User: A loop tryptophan sits beside charged helices at this site on a bacterial DinB-like domain-containing protein. How does the starting nanobody meet that surface?

Target: MTPSAPEALPVLSRTPGTLDALLRGLGSGWTERREGPGTWSPREVVGHLLDAERVNWLPRLRAILHGDGVFPPFDRSAHLETYREWTLDDLLDAFAAERTRSLDELAGFRLSPADLERQGTHPEFGTVTAGQLLATWAVHDLDHLVQITRTMAGGSREAVGPWRAYLRVLENGDG

Starting nanobody: QVQLQESGGGLVQPGGSLRLSCAASGTTLSRKALGWYRQAPGKERELVASIYPKDMADYAESVEGRFTISRDNVKNTLYLQMNSLKPEDTAMYYCRDYRSDSWGQGTQVTVSS

Predicted structure:
Amino acid sequence: MTPSAPEALPVLSRTPGTLDALLRGLGSGWTERREGPGTWSPREVVGHLLDAERVNWLPRLRAILHGDGVFPPFDRSAHLETYREWTLDDLLDAFAAERTRSLDELAGFRLSPADLERQGTHPEFGTVTAGQLLATWAVHDLDHLVQITRTMAGGSREAVGPWRAYLRVLENGDG
Amino acid sequence: QVQLQESGGGLVQPGGSLRLSCAASGTTLSRKALGWYRQAPGKERELVASIYPKDMADYAESVEGRFTISRDNVKNTLYLQMNSLKPEDTAMYYCRDYRSDSWGQGTQVTVSS
Repeated sequence: MTPSAPEALPVLSRTPGTLDALLRGLGSGWTERREGPGTWSPREVVGHLLDAERVNWLPRLRAILHGDGVFPPFDRSAHLETYREWTLDDLLDAFAAERTRSLDELAGFRLSPADLERQGTHPEFGTVTAGQLLATWAVHDLDHLVQITRTMAGGSREAVGPWRAYLRVLENGDG
Repeated sequence: QVQLQESGGGLVQPGGSLRLSCAASGTTLSRKALGWYRQAPGKERELVASIYPKDMADYAESVEGRFTISRDNVKNTLYLQMNSLKPEDTAMYYCRDYRSDSWGQGTQVTVSS
């Protein structure tokens, strides 16, 4: 079994502070970098995290626990329009607020081990469990932290000179 | 120190309206993420509405279409306009500043005939 709700919670609770410490107050030379055309800047990644927080994680958990188990669709790119005029500070503040609300609601479910085995239907993957959803929520935070740090580091590939040979984050083919 | 104070509660008949206010000191409310919560007797506190930067708002399903969250940056005050009130809206209502994790002391709303 991948990490359960007790294991996911410590990561979920720390992500807003981690993003704040990493990003707030940096210049746009760091926060608006892109790995290439059609990719997201660190600011846009925070927008994605906020949008997923509002419309993805708990709506899907509620579908499993209290509904028909069918996951609502999620537009992975909607944040690009929805938050286009928002500053990074706006996004960091809103994400921290929404994570607080989400964790309050999650605690209120008082999930049992049996609840974690309850199933939902993902539009692409078919049958999944509440436990898998919660583990994915935490790992999704980590995946986007990697994306943010990789994007920031990549913009300095030339500046680090020969040291790029030692920096895995600057290797090609990074998935 | 952030301080929040709710007002505007009271006794109202079903179908009536009230506007709650949350006055803030020690912080400015502009562009902040803020929320209204309520707690009915014997129940846990629940989210009613949230407001975000650019005044984007989200509502609990039970109040959507009847309640409106807003703010007045000049008065540094958060509002909850409550229309078409029902007995199940009876609760103590609290405002919350998420960034400081501050709560007001609450204002009572009672909907009864």

Model: Every structure and outcome here is computed, and none has been checked by experiment. Numbering is sequential along each chain, not by an antibody scheme.

In the binder's CDR2 loop, Pro53, Lys54 and Met56 gather around target Trp86, while Tyr52 hydrogen-bonds to target Glu98. Binder Arg31, Asp58 and Arg99 form salt bridges with target Asp90, Arg54 and Asp93, respectively. Each mutant is made from the template, the best binder so far.

User: What does Tyr52→Asn do?

Model: Tyr52→Asn is predicted to weaken binding greatly. The tyrosine's hydrogen bond reaches target Glu98, whereas the mutant has no reliable placement on the target. Asparagine can also donate hydrogen bonds, but may be too short to span the gap.

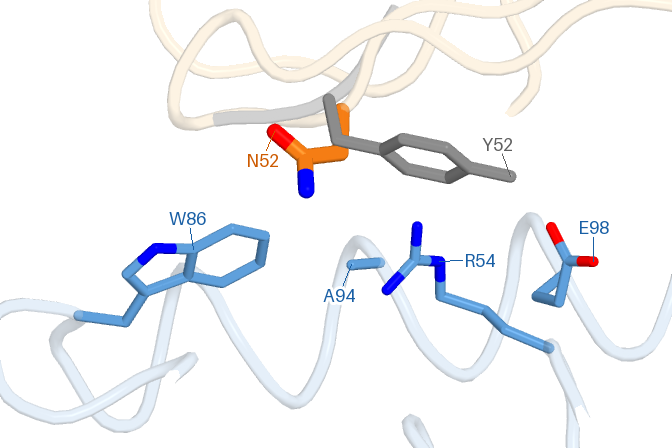
Tyr52→Asn is overlaid on the template's pose near target Trp86 and Glu98, with the old side chain gray, the new one orange and target residues blue. In every panel, a dashed line is a polar contact in that particular model; the text counts only contacts that most of the models share.

User: And Met56→Phe?

Model: Met56→Phe ranks far lower. Methionine nestles among target Arg54, Tyr83 and Trp86; with phenylalanine, the binder's position becomes uncertain. Both are hydrophobic, so a rigid ring may simply fit less well than a flexible chain.

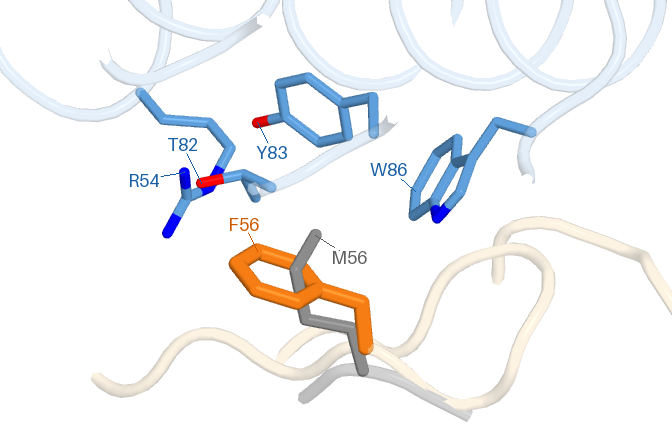
Met56→Phe is shown with target Arg54, Tyr83 and Trp86.

User: What about Arg31→Met + Asp58→Asn?

Model: Arg31→Met + Asp58→Asn is a large predicted loss. Two neutral side chains replace the salt-bridge partners of target Asp90 and Arg54, and no convincing complex emerges. Lost charge pairing is a plausible cause, though neither change can be blamed individually.

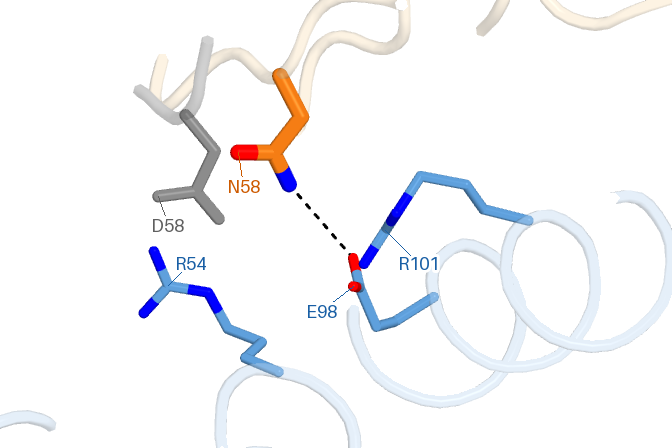
Asp58→Asn appears beside target Arg54, Glu98 and Arg101.

User: How does Pro53→Gly + Met56→Ala fare?

Model: Pro53→Gly + Met56→Ala underperforms badly in silico. Both original residues lie against target Trp86, and the proline also meets target Asp90. The mutant cannot be placed with confidence, perhaps because trimming both removes packing surface while glycine loosens the loop.

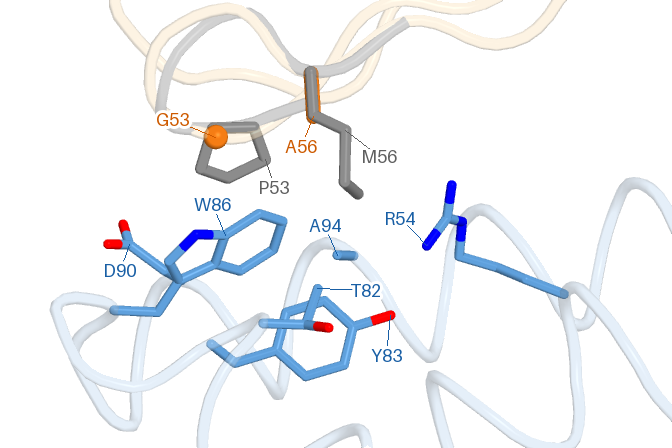
Pro53→Gly + Met56→Ala is laid onto the template's pose by target Tyr83, Trp86 and Asp90.

User: What happens with Tyr98→Asp?

Model: Tyr98→Asp is predicted to improve binding, and this mutant becomes the template. The CDR3 tyrosine rests on target Ala97. Aspartate keeps that contact and adds packing and a salt bridge with target Arg101, which also gains a hydrogen bond to the backbone of binder Leu34. Giving that arginine an opposite charge probably helps.

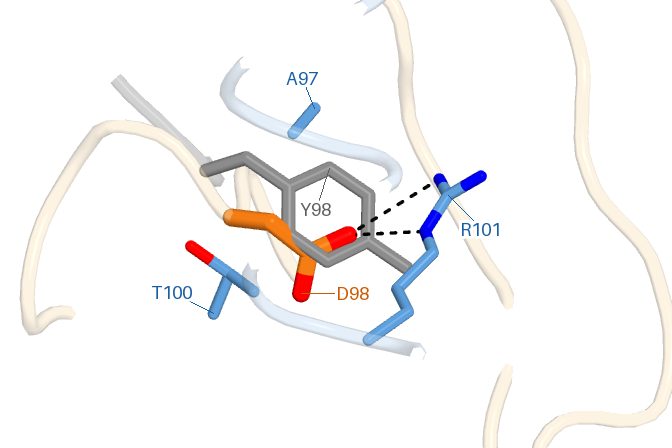
Tyr98→Asp is shown near target Ala97, Thr100 and Arg101.

User: And Met56→Phe on this template?

Model: Met56→Phe ranks lower here too, though less severely. The ring touches target Arg54 and Trp86, as methionine does, but trades target Tyr83 for Thr82. That suggests it sits differently in the hollow, and methionine stays.

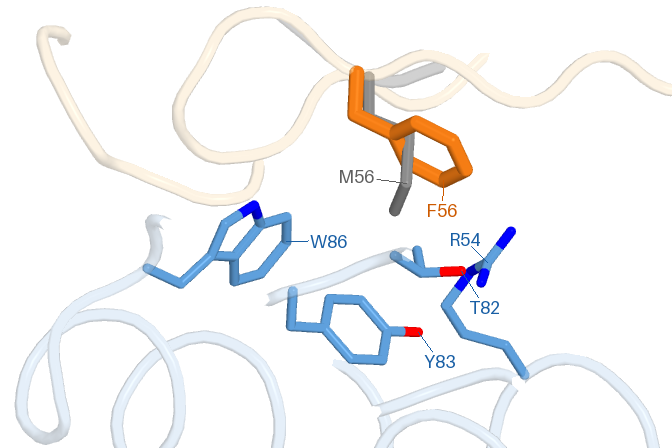
Met56→Phe appears among target Arg54, Thr82, Tyr83 and Trp86.

User: What about Ala33→Ser + Asp98→Trp?

Model: Ala33→Ser + Asp98→Trp outperforms the template in silico, and both changes carry forward. In CDR1, alanine lies against target Ala94, while serine only grazes target Ala94 and Ala97. Tryptophan gives up the salt bridge but spreads across target Ala97, Thr100 and Arg101.

Elsewhere, binder Pro53 gains contact with target Ala94, and binder Leu34, Ser50 and Tyr52 lose hydrogen bonds to target Arg101. Broader packing may outweigh those polar losses, but the credit cannot be divided between the changes.

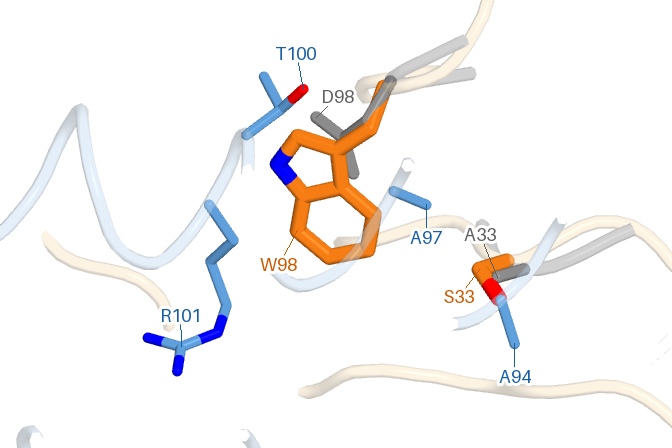
Ala33→Ser + Asp98→Trp is drawn with target Ala94, Ala97, Thr100 and Arg101.

User: What does Tyr52→His + Asp101→Asn do?

Model: Tyr52→His + Asp101→Asn is a predicted gain and becomes the template. Histidine keeps the hydrogen bond to target Glu98 and the packing with target Trp86, while its smaller ring meets target Ala94 instead of Arg54. Binder position 101 has no lasting contact before or after.

The binder also shifts. Its Ser33 now touches target Asp93 and hydrogen-bonds to the backbone of target Ala94, and its Tyr37 reaches target Thr100. Binder Glu44, Pro53 and Lys54 lose their hold on target Arg110, Ala94 and Glu85, respectively. The gain may reflect this whole reseating.

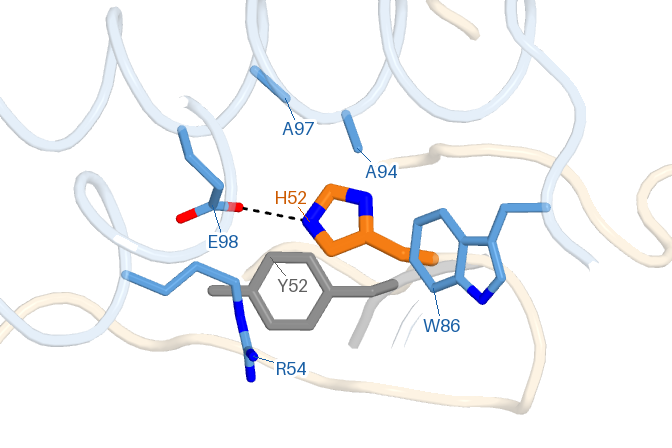
Tyr52→His is shown with target Arg54, Trp86, Ala94 and Glu98.

User: How about Pro53→Arg + Asp58→Tyr?

Model: Pro53→Arg + Asp58→Tyr is predicted to impair binding severely. In the template, proline sits against target Trp86 and Asp90, and aspartate pairs with target Arg54. The mutant has no dependable pose; either larger side chain could crowd the interface.

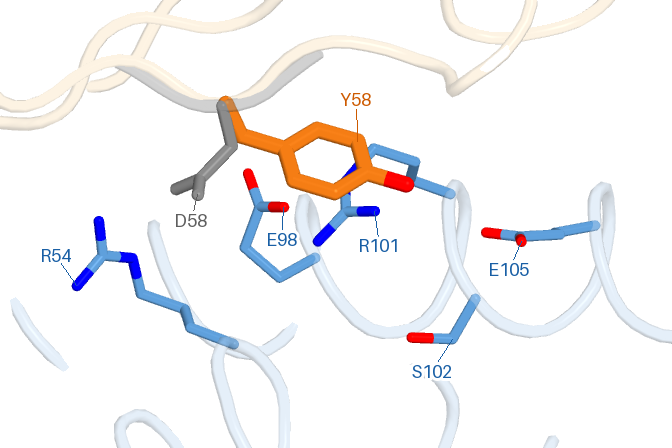
Asp58→Tyr is overlaid on the template's pose near target Arg54, Glu98, Arg101 and Glu105.

User: And Asp58→Tyr alone?

Model: Asp58→Tyr ranks far lower by itself, so a large loss does not require changing binder Pro53. Aspartate fits against target Arg54 and Glu98, whereas tyrosine leaves the complex unresolved. The cause could be bulk, the missing salt bridge, or both.

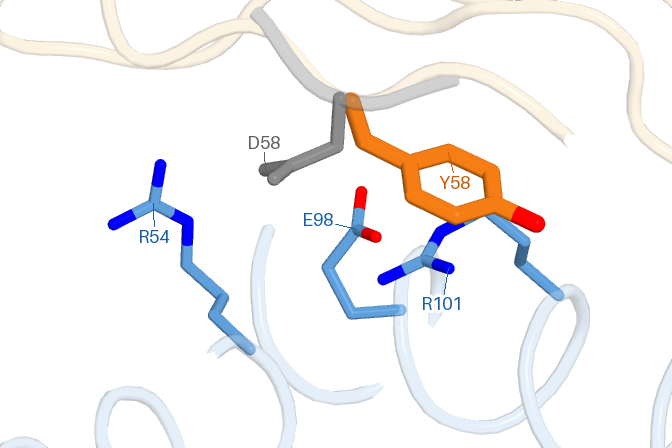
Asp58→Tyr is laid onto the template's pose beside target Arg54, Glu98 and Arg101.

User: What happens with Ala57→Ile + Asp58→Ser?

Model: Ala57→Ile + Asp58→Ser is predicted to strengthen binding, and both changes join the template. Binder position 57 only brushes target Arg54 either way. Serine gives up the salt bridge to that arginine, but hydrogen-bonds to target Glu98 and touches target Arg101. Binder Leu47 and Arg99 also gain contacts with target Thr100 and Asp89, respectively.

Aspartate puts a negative charge close to target Glu98, so serine plausibly turns repulsion into attraction, although its effect is not isolated. The salt bridge is dispensable here, which points to bulk as tyrosine's likelier problem.

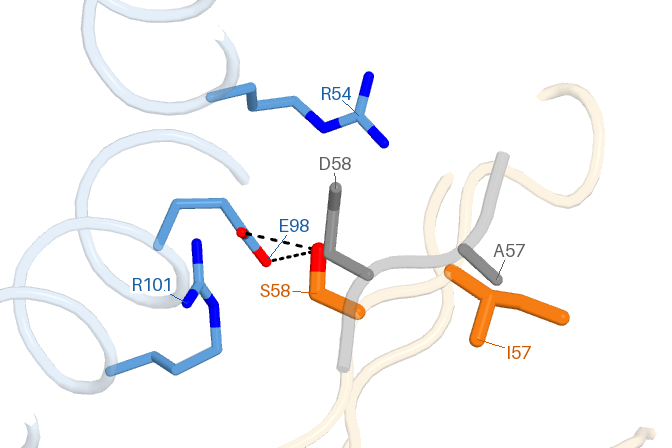
Ala57→Ile + Asp58→Ser appears with target Arg54, Glu98 and Arg101.

User: What about His52→Val + Pro53→Val?

Model: His52→Val + Pro53→Val brings a large predicted loss, with no trustworthy placement. Both template residues touch target Trp86, and valine cannot reproduce histidine's hydrogen bond to target Glu98. Replacing proline may also reshape the loop.

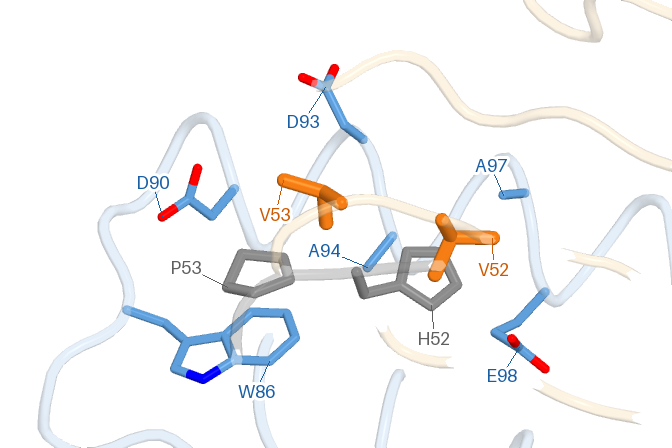
His52→Val + Pro53→Val is drawn near target Trp86, Asp90, Ala94 and Glu98.

User: And Tyr59→Phe?

Model: Tyr59→Phe ranks about level with the template, which keeps its tyrosine. Either ring only skims target Arg101, so the hydroxyl seems to contribute little.

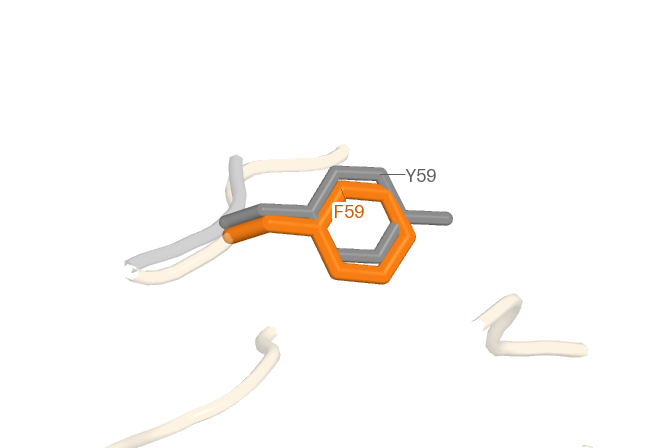
Tyr59→Phe is shown with no target residue close enough to draw.

User: How does Lys54→Arg + Ser58→Pro fare?

Model: Lys54→Arg + Ser58→Pro underperforms by a wide margin in silico, and its pose is uncertain. Lysine makes only glancing contact with target Glu85 and Trp86, and arginine preserves its charge. Proline is the stronger suspect, since it removes the hydroxyl facing target Glu98 and constrains the backbone, but the pair cannot prove that.

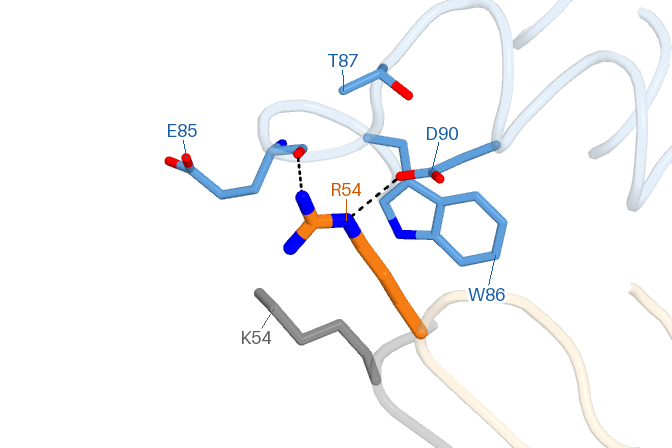
Lys54→Arg appears beside target Glu85, Trp86, Thr87 and Asp90.

User: What does Ser33→Asn + Met56→Glu do?

Model: Ser33→Asn + Met56→Glu is predicted to weaken binding sharply. Serine hydrogen-bonds to the backbone of target Ala94, and methionine lies among target Leu50, Arg54, Tyr83 and Trp86. The mutant yields no credible complex. Asparagine may be too large for so close an approach, and burying glutamate's charge could be costly.

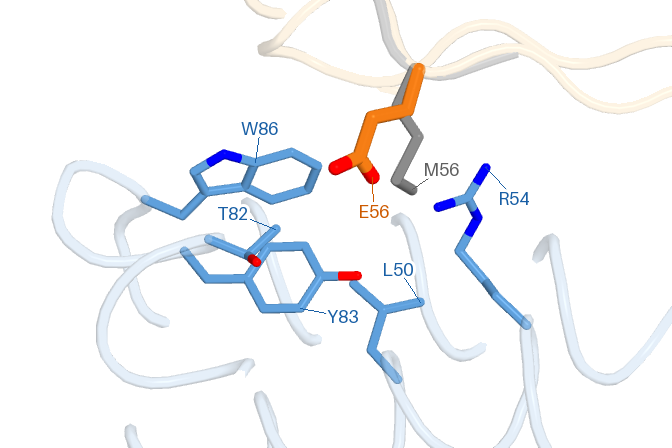
Met56→Glu is overlaid on the template's pose among target Leu50, Arg54, Tyr83 and Trp86.

User: What about Trp98→Arg + Arg99→Gly?

Model: Trp98→Arg + Arg99→Gly ranks much lower and cannot be positioned reliably. In the template, tryptophan covers target Asp93 and Ala97, while arginine forms salt bridges with target Asp90 and Asp93. Losing both the ring and those bridges probably undermines CDR3's grip, and an arginine one position earlier does not appear to compensate.

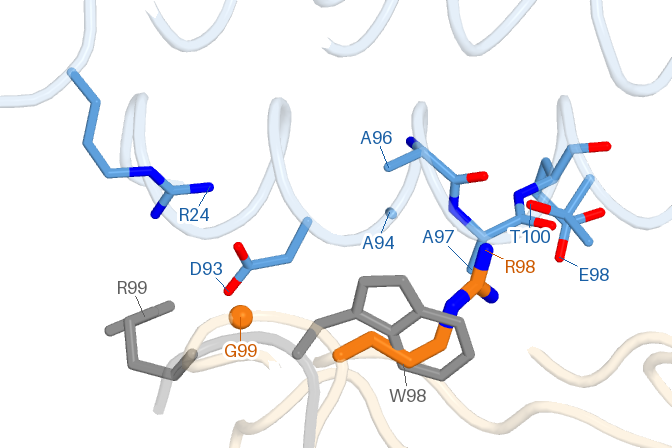
Trp98→Arg + Arg99→Gly is laid onto the template's pose near target Arg24, Asp93 and Ala97.

User: And Arg31→His + Met56→Asn?

Model: Arg31→His + Met56→Asn is predicted to impair binding greatly. Arginine pairs with target Asp90 and hydrogen-bonds to the backbone of target Glu85, whereas histidine holds no stable contact. Asparagine hydrogen-bonds to target Arg54 and still touches target Trp86, but loses methionine's contacts with target Leu50 and Tyr83. Both replacements may lack the necessary reach.

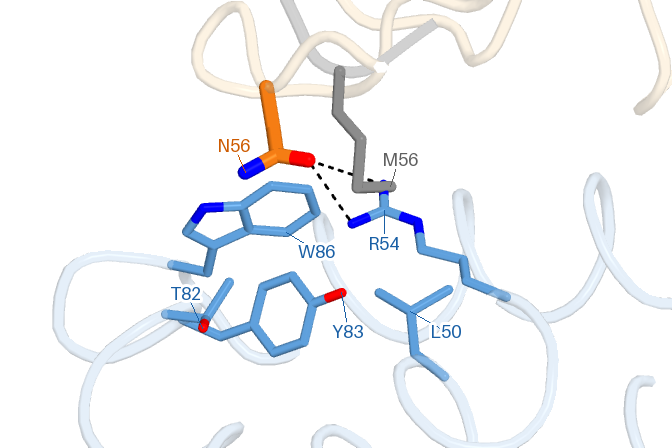
Met56→Asn is shown with target Leu50, Arg54, Tyr83 and Trp86.

User: Which design ranks highest overall?

Model: It carries Ala33→Ser + Tyr52→His + Ala57→Ile + Asp58→Ser + Tyr98→Trp + Asp101→Asn. It ranks far higher than the starting nanobody, and its interface is predicted with confidence.

Final nanobody: QVQLQESGGGLVQPGGSLRLSCAASGTTLSRKSLGWYRQAPGKERELVASIHPKDMISYAESVEGRFTISRDNVKNTLYLQMNSLKPEDTAMYYCRDWRSNSWGQGTQVTVSS

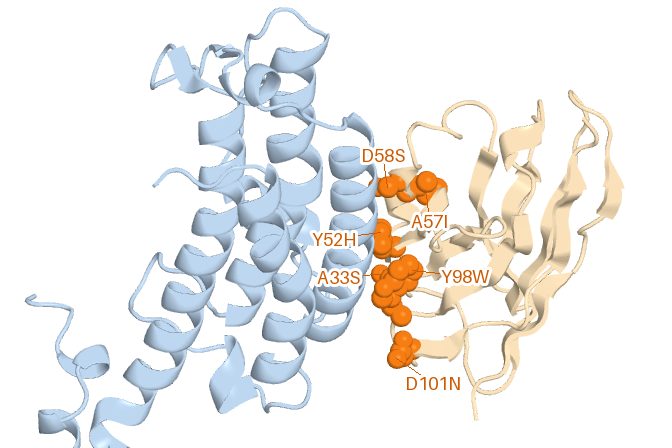
The final complex shows the target in pale blue and the binder in pale orange, with side chains that differ from the start as orange spheres.

User: What does this target want from a binder?

Model: The predictions favor close CDR2 packing around target Trp86, using binder Pro53, a flexible hydrophobic Met56, and a ring at 52 that can hydrogen-bond to target Glu98. A small, neutral hydrogen-bond donor at binder position 58 suits that same glutamate.

Along the helix, they favor a small polar Ser33 and a broad aromatic Trp98 on the binder, with its long, positive Arg31 and Arg99 reaching the acidic patch at target Asp90 and Asp93. Several of these preferences rest on paired changes, and binder positions 57, 59 and 101 make little direct contact.

The clearest things to avoid in the binder are asparagine at 52, phenylalanine at 56 and tyrosine at 58. Paired changes also argue against short or charged residues at 56, proline at 58, and replacing Pro53 or either of those arginines.